# Mutating a minibinder against a LytTr DNA-binding domain-containing protein

The target was a LytTr DNA-binding domain-containing protein from Spirosoma endophyticum.

Target sequence: MRKLKLSPKKLTAHQQAALVRLSSLDNYSYLHMNDGKAHLFPATLAQYESQLPTFIRIHRRHLINLDYVQEAVKTNSRQAHVTMLSGEKLPIAKRRITDVIPQLNLALSSRCWQTRQD

Starting binder sequence: MKLFILSLMSAFNLFKEDMKDAMKKGKSEKELKKIAKEYQEIILENGEAYLEMKKEKGEDDEDEKKKVKKVLSFFLSAIYLFYLFIFKKNQ

Nothing was measured at the bench; all structures and effects on binding are computed predictions.

## p.Glu38Ser

In the prediction, p.Glu38Ser appeared detrimental to binding. Glu38, on the binder's second helix, had rested against target Met1, whereas the shorter serine found no lasting partner. Farther along that helix, Glu41 lost its salt bridge to target Lys3, and Glu45 its hydrogen bond to the backbone of target Ser7. The hold on the target's N-terminal loop had probably loosened. The starting design remained the parent.

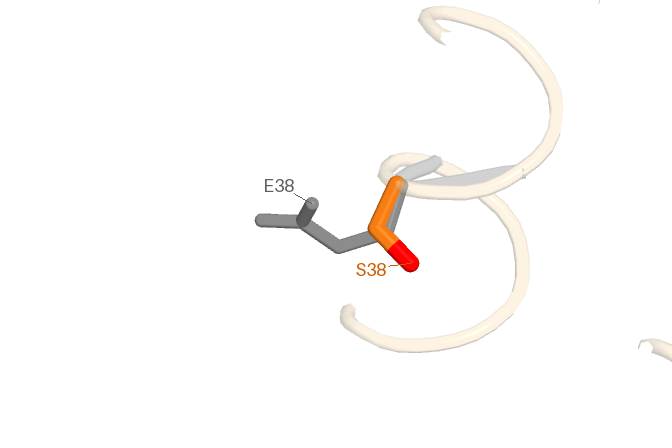
The p.Glu38Ser site, with the old binder overlaid on the new pose, the old side chain gray and the new one orange; target residues, blue in these close-ups, are too distant to be drawn here. In every panel, a dashed line is a polar contact in that particular model; the discussion ignores those that don't recur across predictions.

## p.Leu3Tyr

The predicted consequence of p.Leu3Tyr was weakened binding. Leu3, near the start of the binder's first helix, lay against target Leu25, Asp26 and Tyr28. Tyrosine reached the same residues, so the contacts did not explain the decline, though a flat ring may have fitted less well than a branched aliphatic group. The parent kept its leucine.

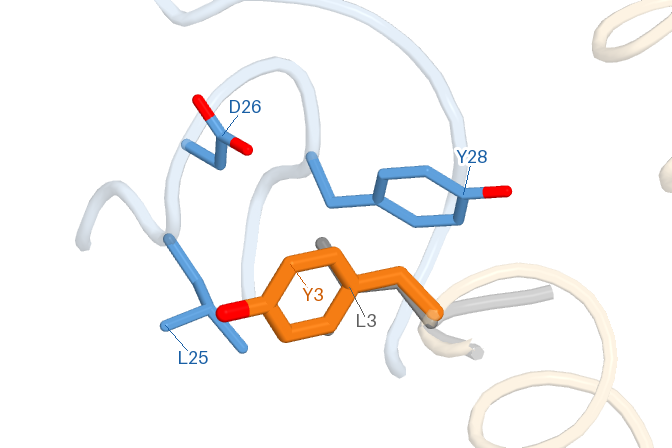
The p.Leu3Tyr site with target Leu25, Asp26 and Tyr28.

## p.Leu14Glu + p.Ile42Glu + p.Asn46His

Against this target, p.Leu14Glu + p.Ile42Glu + p.Asn46His was computed to be unfavorable. On the first helix, Glu14 kept leucine's contact with target His39 but not with Lys37. On the second, Glu42 gave up isoleucine's contact with target Leu4 and merely grazed Lys9 and Phe41, while His46 added target Pro42 to the existing Phe41 contact.

The binder also moved, losing contacts that included the salt bridge from its Asp18 to target Lys37. Replacing hydrophobic side chains with carboxylates was a plausible cost, but no single mutation could be blamed. The mutant was dropped.

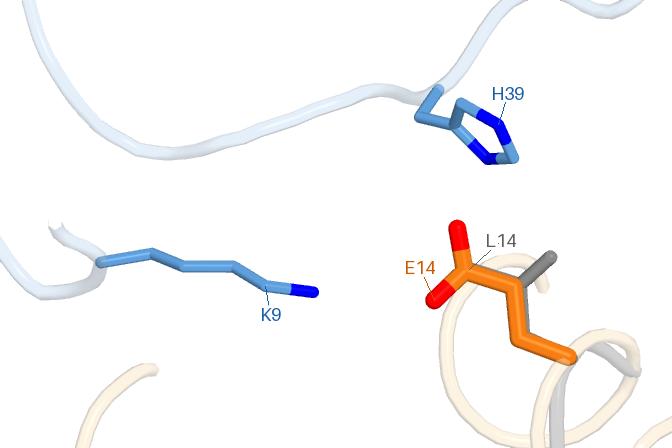
The p.Leu14Glu site with target Lys9 and His39, the old binder overlaid on the new pose.

## p.Leu14Glu + p.Glu41Ser + p.Ile79Phe

The combination p.Leu14Glu + p.Glu41Ser + p.Ile79Phe appeared severely detrimental to predicted binding, and no reliable complex emerged. In the parent, Leu14 had met target Lys37 and His39, Glu41 had paired with target Lys3, and Ile79, on the third helix, had made no consistent target contact. Glu14 had now featured in both combinations, which made it suspect without isolating it. The parent was unchanged.

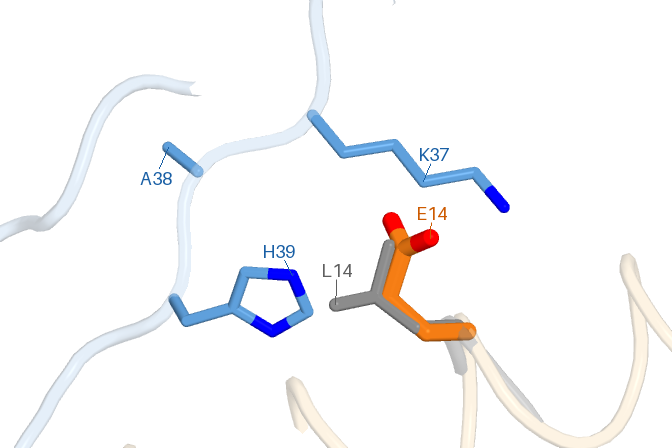
The p.Leu14Glu site with target Lys37, Ala38 and His39, the mutant overlaid on the parent's pose.

## p.Leu14Tyr

The modelled consequence of p.Leu14Tyr was greatly strengthened binding. Leucine had offered only nonpolar contact to target Lys37 and His39. Tyrosine stayed against Lys37 and hydrogen-bonded to the backbone of Ala38 in the same strand, probably anchoring the helix in a defined position. That apparently outweighed the lost contacts of binder Ser7 with target Tyr28 and binder Glu38 with target Met1. This mutant became the parent.

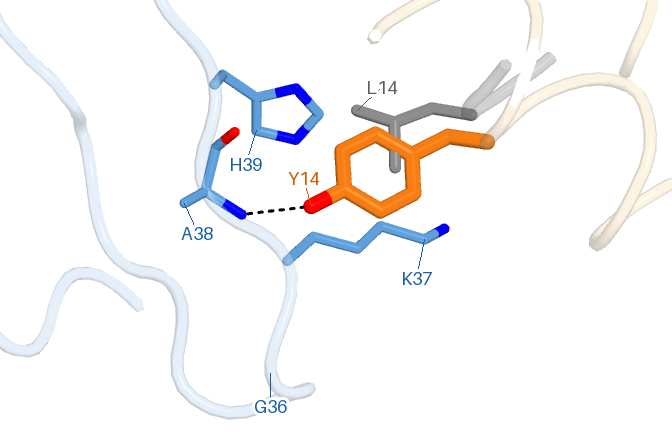
The p.Leu14Tyr site with target Gly36, Lys37, Ala38 and His39.

## p.Tyr14Phe

Toward the target, p.Tyr14Phe was predicted to be strongly unfavorable. Without its hydroxyl, the ring lost the bond to target Ala38 and settled against target Leu11, His39 and Phe41 as the binder repositioned. New contacts formed along the first helix, but binder Asp18 lost its salt bridge, and binder Phe4 and Glu45 lost hydrogen bonds to target Tyr28 and Leu6, respectively. Since only the hydroxyl differed, it very likely held the parent's arrangement in place. Tyr14 stayed.

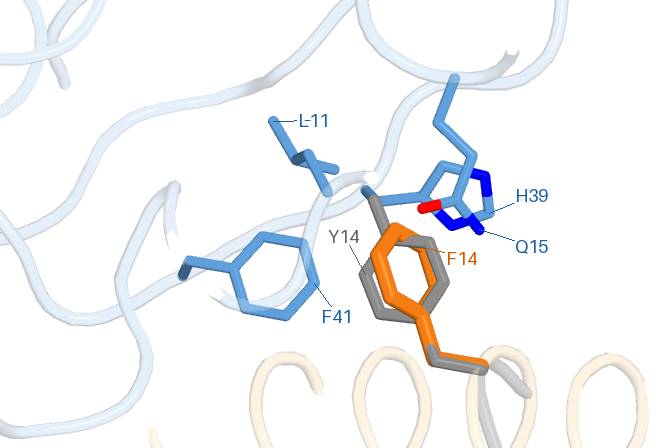
The p.Tyr14Phe site with target Leu11, Gln15, His39 and Phe41, the old binder overlaid on the new pose.

## p.Met53Gln

In the model, p.Met53Gln appeared beneficial to binding. Met53, on the second helix, had leaned against target Asn27 and Tyr28. Glutamine, of similar length, contacted target Asn27 and Pro42 and hydrogen-bonded to the backbone of both, although binder Leu6 lost touch with target Leu40. An amide suits exposed loop backbone and may have helped in this background, but the comparison did not show that those bonds were essential. Gln53 was carried forward.

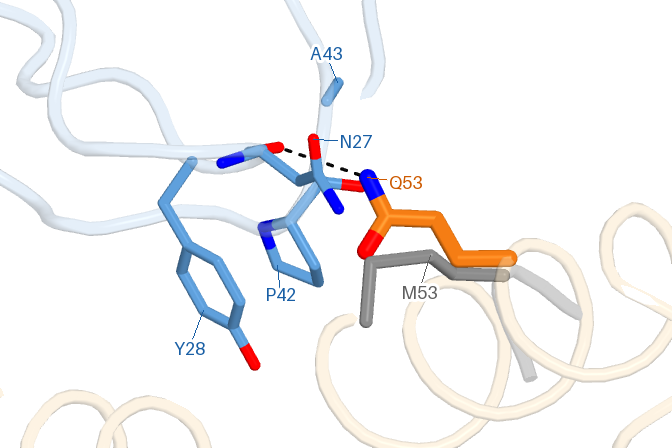
The p.Met53Gln site with target Asn27, Tyr28, Pro42 and Ala43.

## p.Leu3Val

The computed consequence of p.Leu3Val was much weaker binding. Valine still reached target Tyr28, but no longer Leu25 or Asp26. It is a carbon shorter than leucine and less comfortable in a helix. Taken with the tyrosine mutant, this suggested that the site needed leucine's particular reach and shape. The parent was retained.

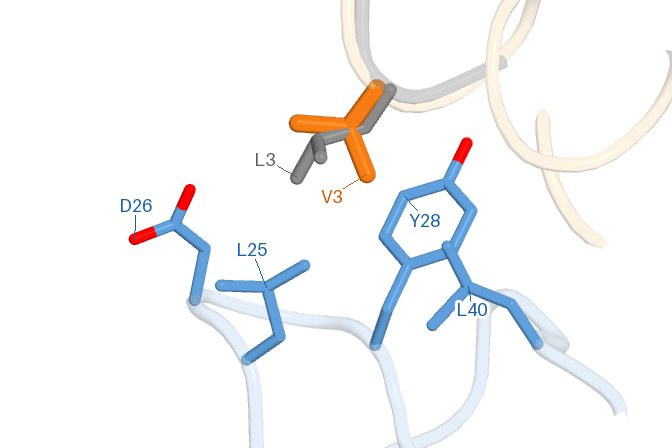
The p.Leu3Val site with target Leu25, Asp26, Tyr28 and Leu40.

## p.Ser7Ala + p.Ser10Asn + p.Glu56Lys

For this target, p.Ser7Ala + p.Ser10Asn + p.Glu56Lys was predicted to be favorable. On the first helix, Ala7 added target Tyr28 to serine's contact with Leu40, consistent with a methyl group suiting that hydrophobic patch. Asn10 hydrogen-bonded to the backbone of target Ala38, which serine had only brushed. On the second helix, Lys56 skimmed target Gln47, where glutamate had had no regular partner.

Binder Leu6 regained target Leu40, while binder Asn46 lost a hydrogen bond to that residue's backbone. The credit could not be divided, and all three mutations passed into the new parent.

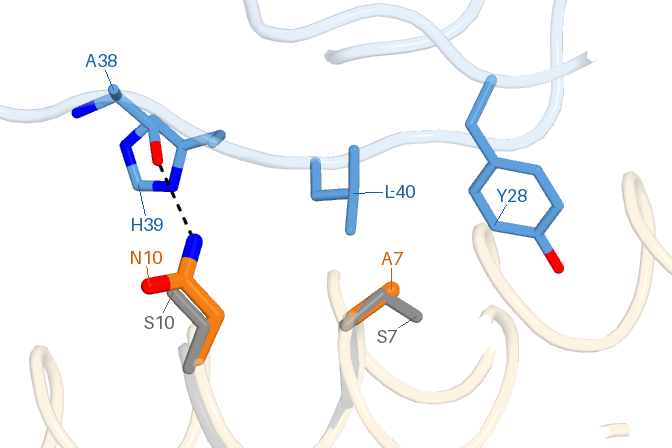
The p.Ser7Ala and p.Ser10Asn sites with target Tyr28, Ala38, His39 and Leu40.

## p.Leu3Met + p.Ala7Ile + p.Tyr14Trp

The mutant p.Leu3Met + p.Ala7Ile + p.Tyr14Trp appeared highly detrimental to computed binding, and the binder could not be placed with any certainty. The mutations removed the leucine beside target Leu25, added bulk where alanine met target Tyr28 and Leu40, and took away the hydroxyl associated with the bond to target Ala38. Any of these might have disturbed the first helix's fit. None was kept.

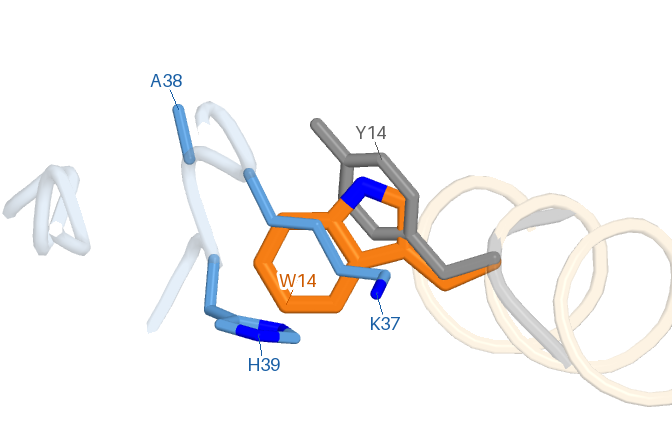
The p.Tyr14Trp site with target Lys37, Ala38 and His39, the mutant overlaid on the parent's pose.

## p.Leu3Gln + p.Leu6Met + p.Ala49Asp

The predicted consequence of p.Leu3Gln + p.Leu6Met + p.Ala49Asp was sharply weakened binding, with no dependable docking arrangement. Binder Leu3 had covered target Leu25 and Tyr28, binder Leu6 had touched target Leu40, and Ala49, on the second helix, had faced target Phe41 and Pro42. Burying an amide or a carboxylate against such surfaces costs hydration, so Gln3 and Asp49 were the likelier culprits, though neither was tested alone. The parent stood.

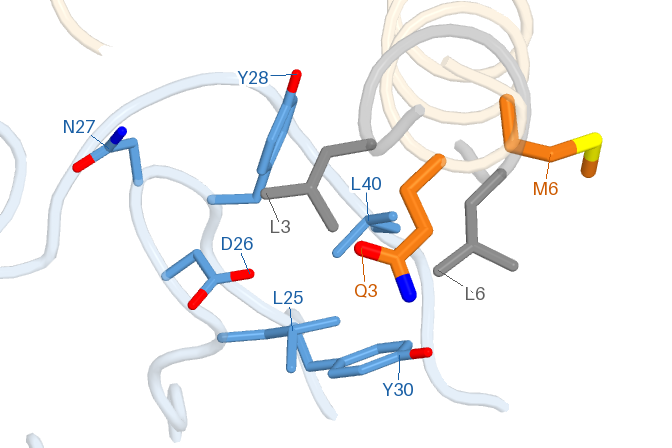
The p.Leu3Gln and p.Leu6Met sites with target residues including Leu25, Tyr28, Tyr30 and Leu40.

## p.Leu3Gln + p.Phe4Glu + p.Lys34Ser

With this target, p.Leu3Gln + p.Phe4Glu + p.Lys34Ser was modelled as very unfavorable, again without a trustworthy complex. Binder Lys34, on the second helix, had been only marginally near target Met1. Binder Phe4 had bonded to target Tyr28 through its backbone, which glutamate could in principle also do. Losing Leu3 was therefore a reasonable suspect, although the new charge beside it might have contributed. The mutant was discarded.

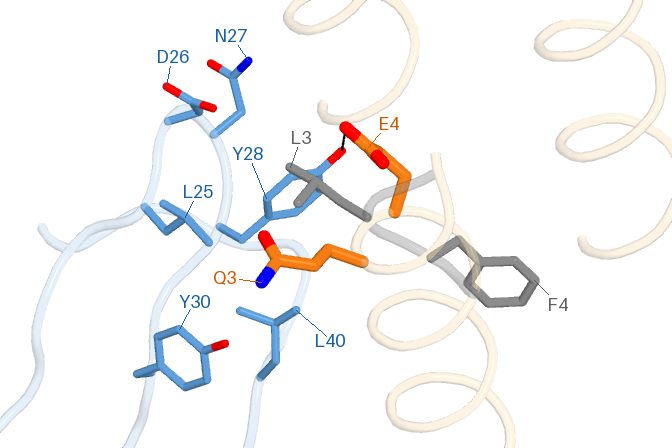
The p.Leu3Gln and p.Phe4Glu sites with target residues including Leu25, Asp26, Asn27 and Tyr28.

## p.Phe4Tyr + p.Ala49Val + p.Gln53Met

Together, p.Phe4Tyr + p.Ala49Val + p.Gln53Met appeared inconsequential for predicted binding. Tyr4 preserved the backbone bond to target Tyr28, and Val49 kept alanine's contacts with target Phe41 and Pro42. Met53 still touched target Pro42 but lacked glutamine's hydrogen bonds. Meanwhile, binder Glu45 gained a hydrogen bond to target Ser7, and binder Asn46 bonded to the backbone of target Leu40 and reached Pro42. Gains and losses may have cancelled, and the parent was not replaced.

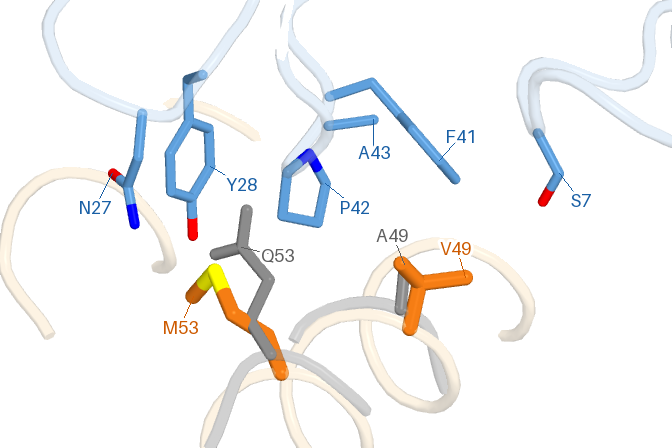
The p.Gln53Met and p.Ala49Val sites with target residues including Asn27, Tyr28, Phe41 and Pro42.

## p.Glu45Ile

The modelled consequence of p.Glu45Ile was greatly weakened binding. From the second helix, Glu45 had lain along target Lys5, Leu6 and Phe41 and hydrogen-bonded to the backbone of target Leu6 and Ser7. Isoleucine retained contact with Leu6 and Phe41 but lost Lys5 and the bonds. A carboxylate can accept hydrogen bonds from a loop's backbone amides, a job that hydrophobic contact apparently could not replace. Glu45 stayed.

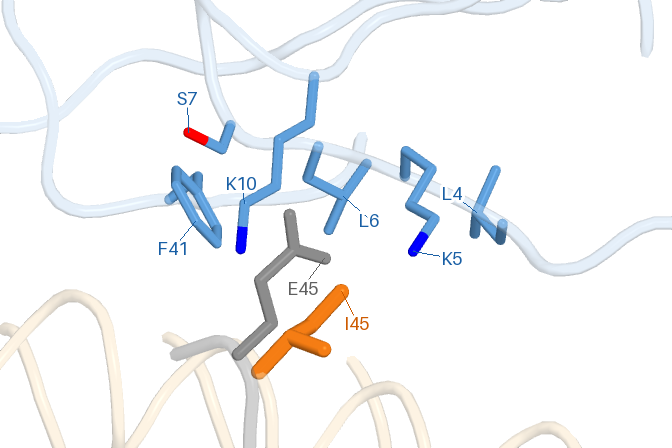
The p.Glu45Ile site with target residues including Lys5, Leu6, Ser7 and Phe41.

## p.Leu6Gly

For binding to the target, p.Leu6Gly had essentially no predicted effect. Removing this first-helix side chain abolished its contact with target Leu40. That contact had come and gone in earlier parents and was probably peripheral. With nothing gained, the parent kept Leu6.

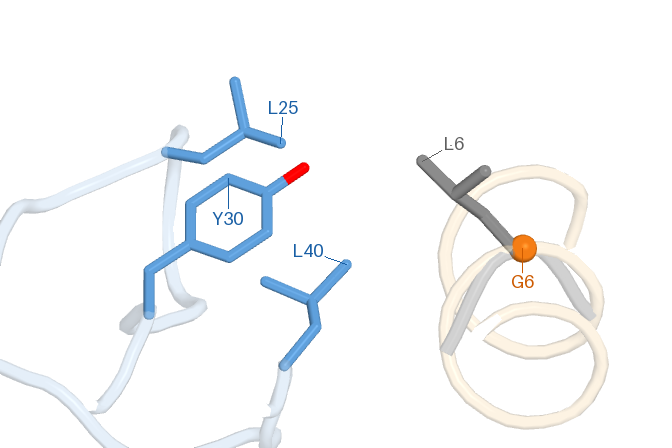
The p.Leu6Gly site with target Leu25, Tyr30 and Leu40.

## p.Leu6Asn

In the calculation, p.Leu6Asn appeared inconsequential for binding. Asparagine gave up leucine's contact with target Leu40 and made no persistent replacement. Tolerance of both glycine and a polar side chain suggested that this position contributed little to the interface. The parent remained the same.

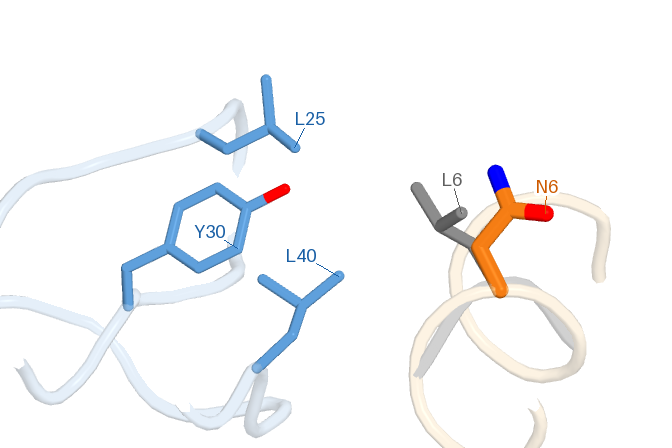
The p.Leu6Asn site with target Leu25, Tyr30 and Leu40.

## p.Leu3Phe + p.Tyr50His + p.Gln53Leu

The computed consequence of p.Leu3Phe + p.Tyr50His + p.Gln53Leu was much weaker binding. Phe3 kept leucine's neighbors on the target. On the second helix, His50 hydrogen-bonded to target Tyr28 and contacted Pro42, both of which tyrosine had only skirted. Leu53 lay against target Asn27, Tyr28 and Pro42 without glutamine's hydrogen bonds.

Elsewhere, binder Asn10 and Ile42 gained contacts, but Asp18 lost its salt bridge and Glu45 let go of target Leu6. The ring at position 3 recalled the earlier tyrosine mutant, though the cause was not isolated. These mutations were left behind.

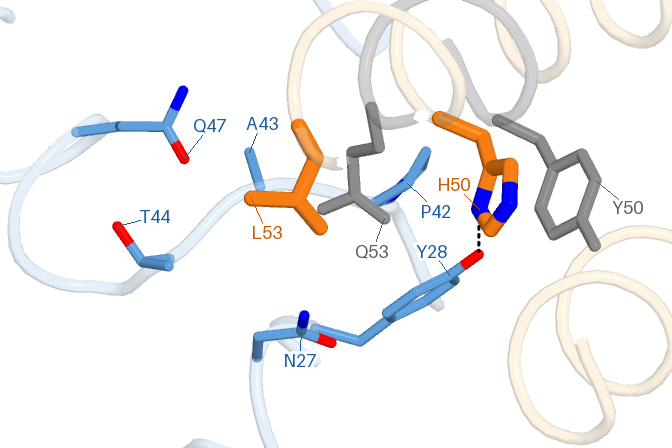
The p.Gln53Leu and p.Tyr50His sites with target residues including Asn27, Tyr28, Pro42 and Gln47.

## p.Glu45Pro

Against the target, p.Glu45Pro was predicted to be strongly unfavorable, and no credible bound arrangement was found. Proline could not supply glutamate's hydrogen bonds to the backbone of target Leu6 and Ser7, and it probably distorted the second helix as well. As with isoleucine, the result argued for keeping Glu45, and the parent did.

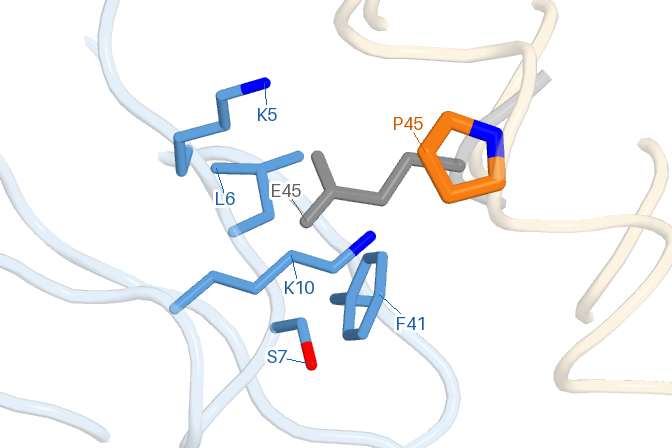
The p.Glu45Pro site with target residues including Lys5, Leu6, Ser7 and Phe41, the mutant overlaid on the parent's pose.

## p.Gln53Leu

On its own, p.Gln53Leu appeared inconsequential for modelled binding. Glutamine's hydrogen bonds to target Asn27 and Pro42 gave way to glancing contact with those residues and Tyr28, and binder Ala7 lost touch with target Tyr28. Those bonds thus seemed dispensable in this parent, despite glutamine's earlier advantage, and Leu53 alone was unlikely to explain the decline of p.Leu3Phe + p.Tyr50His + p.Gln53Leu. The parent kept Gln53.

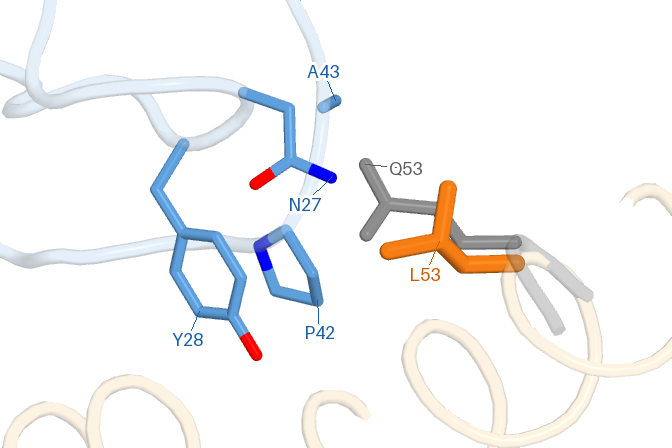
The p.Gln53Leu site with target Asn27, Tyr28, Pro42 and Ala43.

## The resulting design

The best design carried p.Ser7Ala + p.Ser10Asn + p.Leu14Tyr + p.Met53Gln + p.Glu56Lys. It was predicted to bind far better than the starting design, and its interface was modelled with confidence.

Final binder sequence: MKLFILALMNAFNYFKEDMKDAMKKGKSEKELKKIAKEYQEIILENGEAYLEQKKKKGEDDEDEKKKVKKVLSFFLSAIYLFYLFIFKKNQ

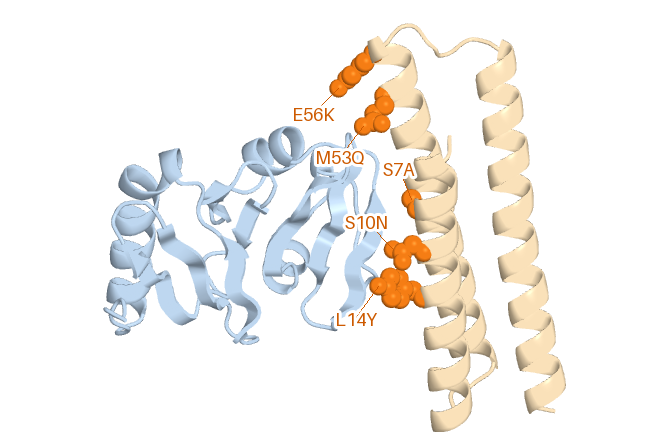
The whole final complex, with the target pale blue, the binder pale orange and the side chains that differ from the start as orange spheres.

## What the target wants from a binder

The predictions favored three binder residues most clearly. Leu3 supplied an aliphatic group of suitable reach against target Leu25, Asp26 and Tyr28. Tyr14 combined a ring along target Lys37 and His39 with a hydroxyl apparently bonding to the Ala38 backbone. Glu45 engaged the backbone of target Leu6 and Ser7.

Around these, the favored design placed small nonpolar side chains at binder positions 7 and 49, Asn10 at the target Ala38 backbone, and Asp18 opposite target Lys37, although none was tested individually. Binder position 6 was permissive. At position 53, glutamine improved on methionine in an earlier parent, but leucine later did about as well.

The predictions argued against shorter or aromatic residues at binder position 3, removing the Tyr14 hydroxyl, and isoleucine or proline at position 45. Serine at position 38 was also disfavored in the starting design. More tentatively, since the evidence came from combinations, they discouraged putting polar or charged groups where the binder met the target's hydrophobic surface.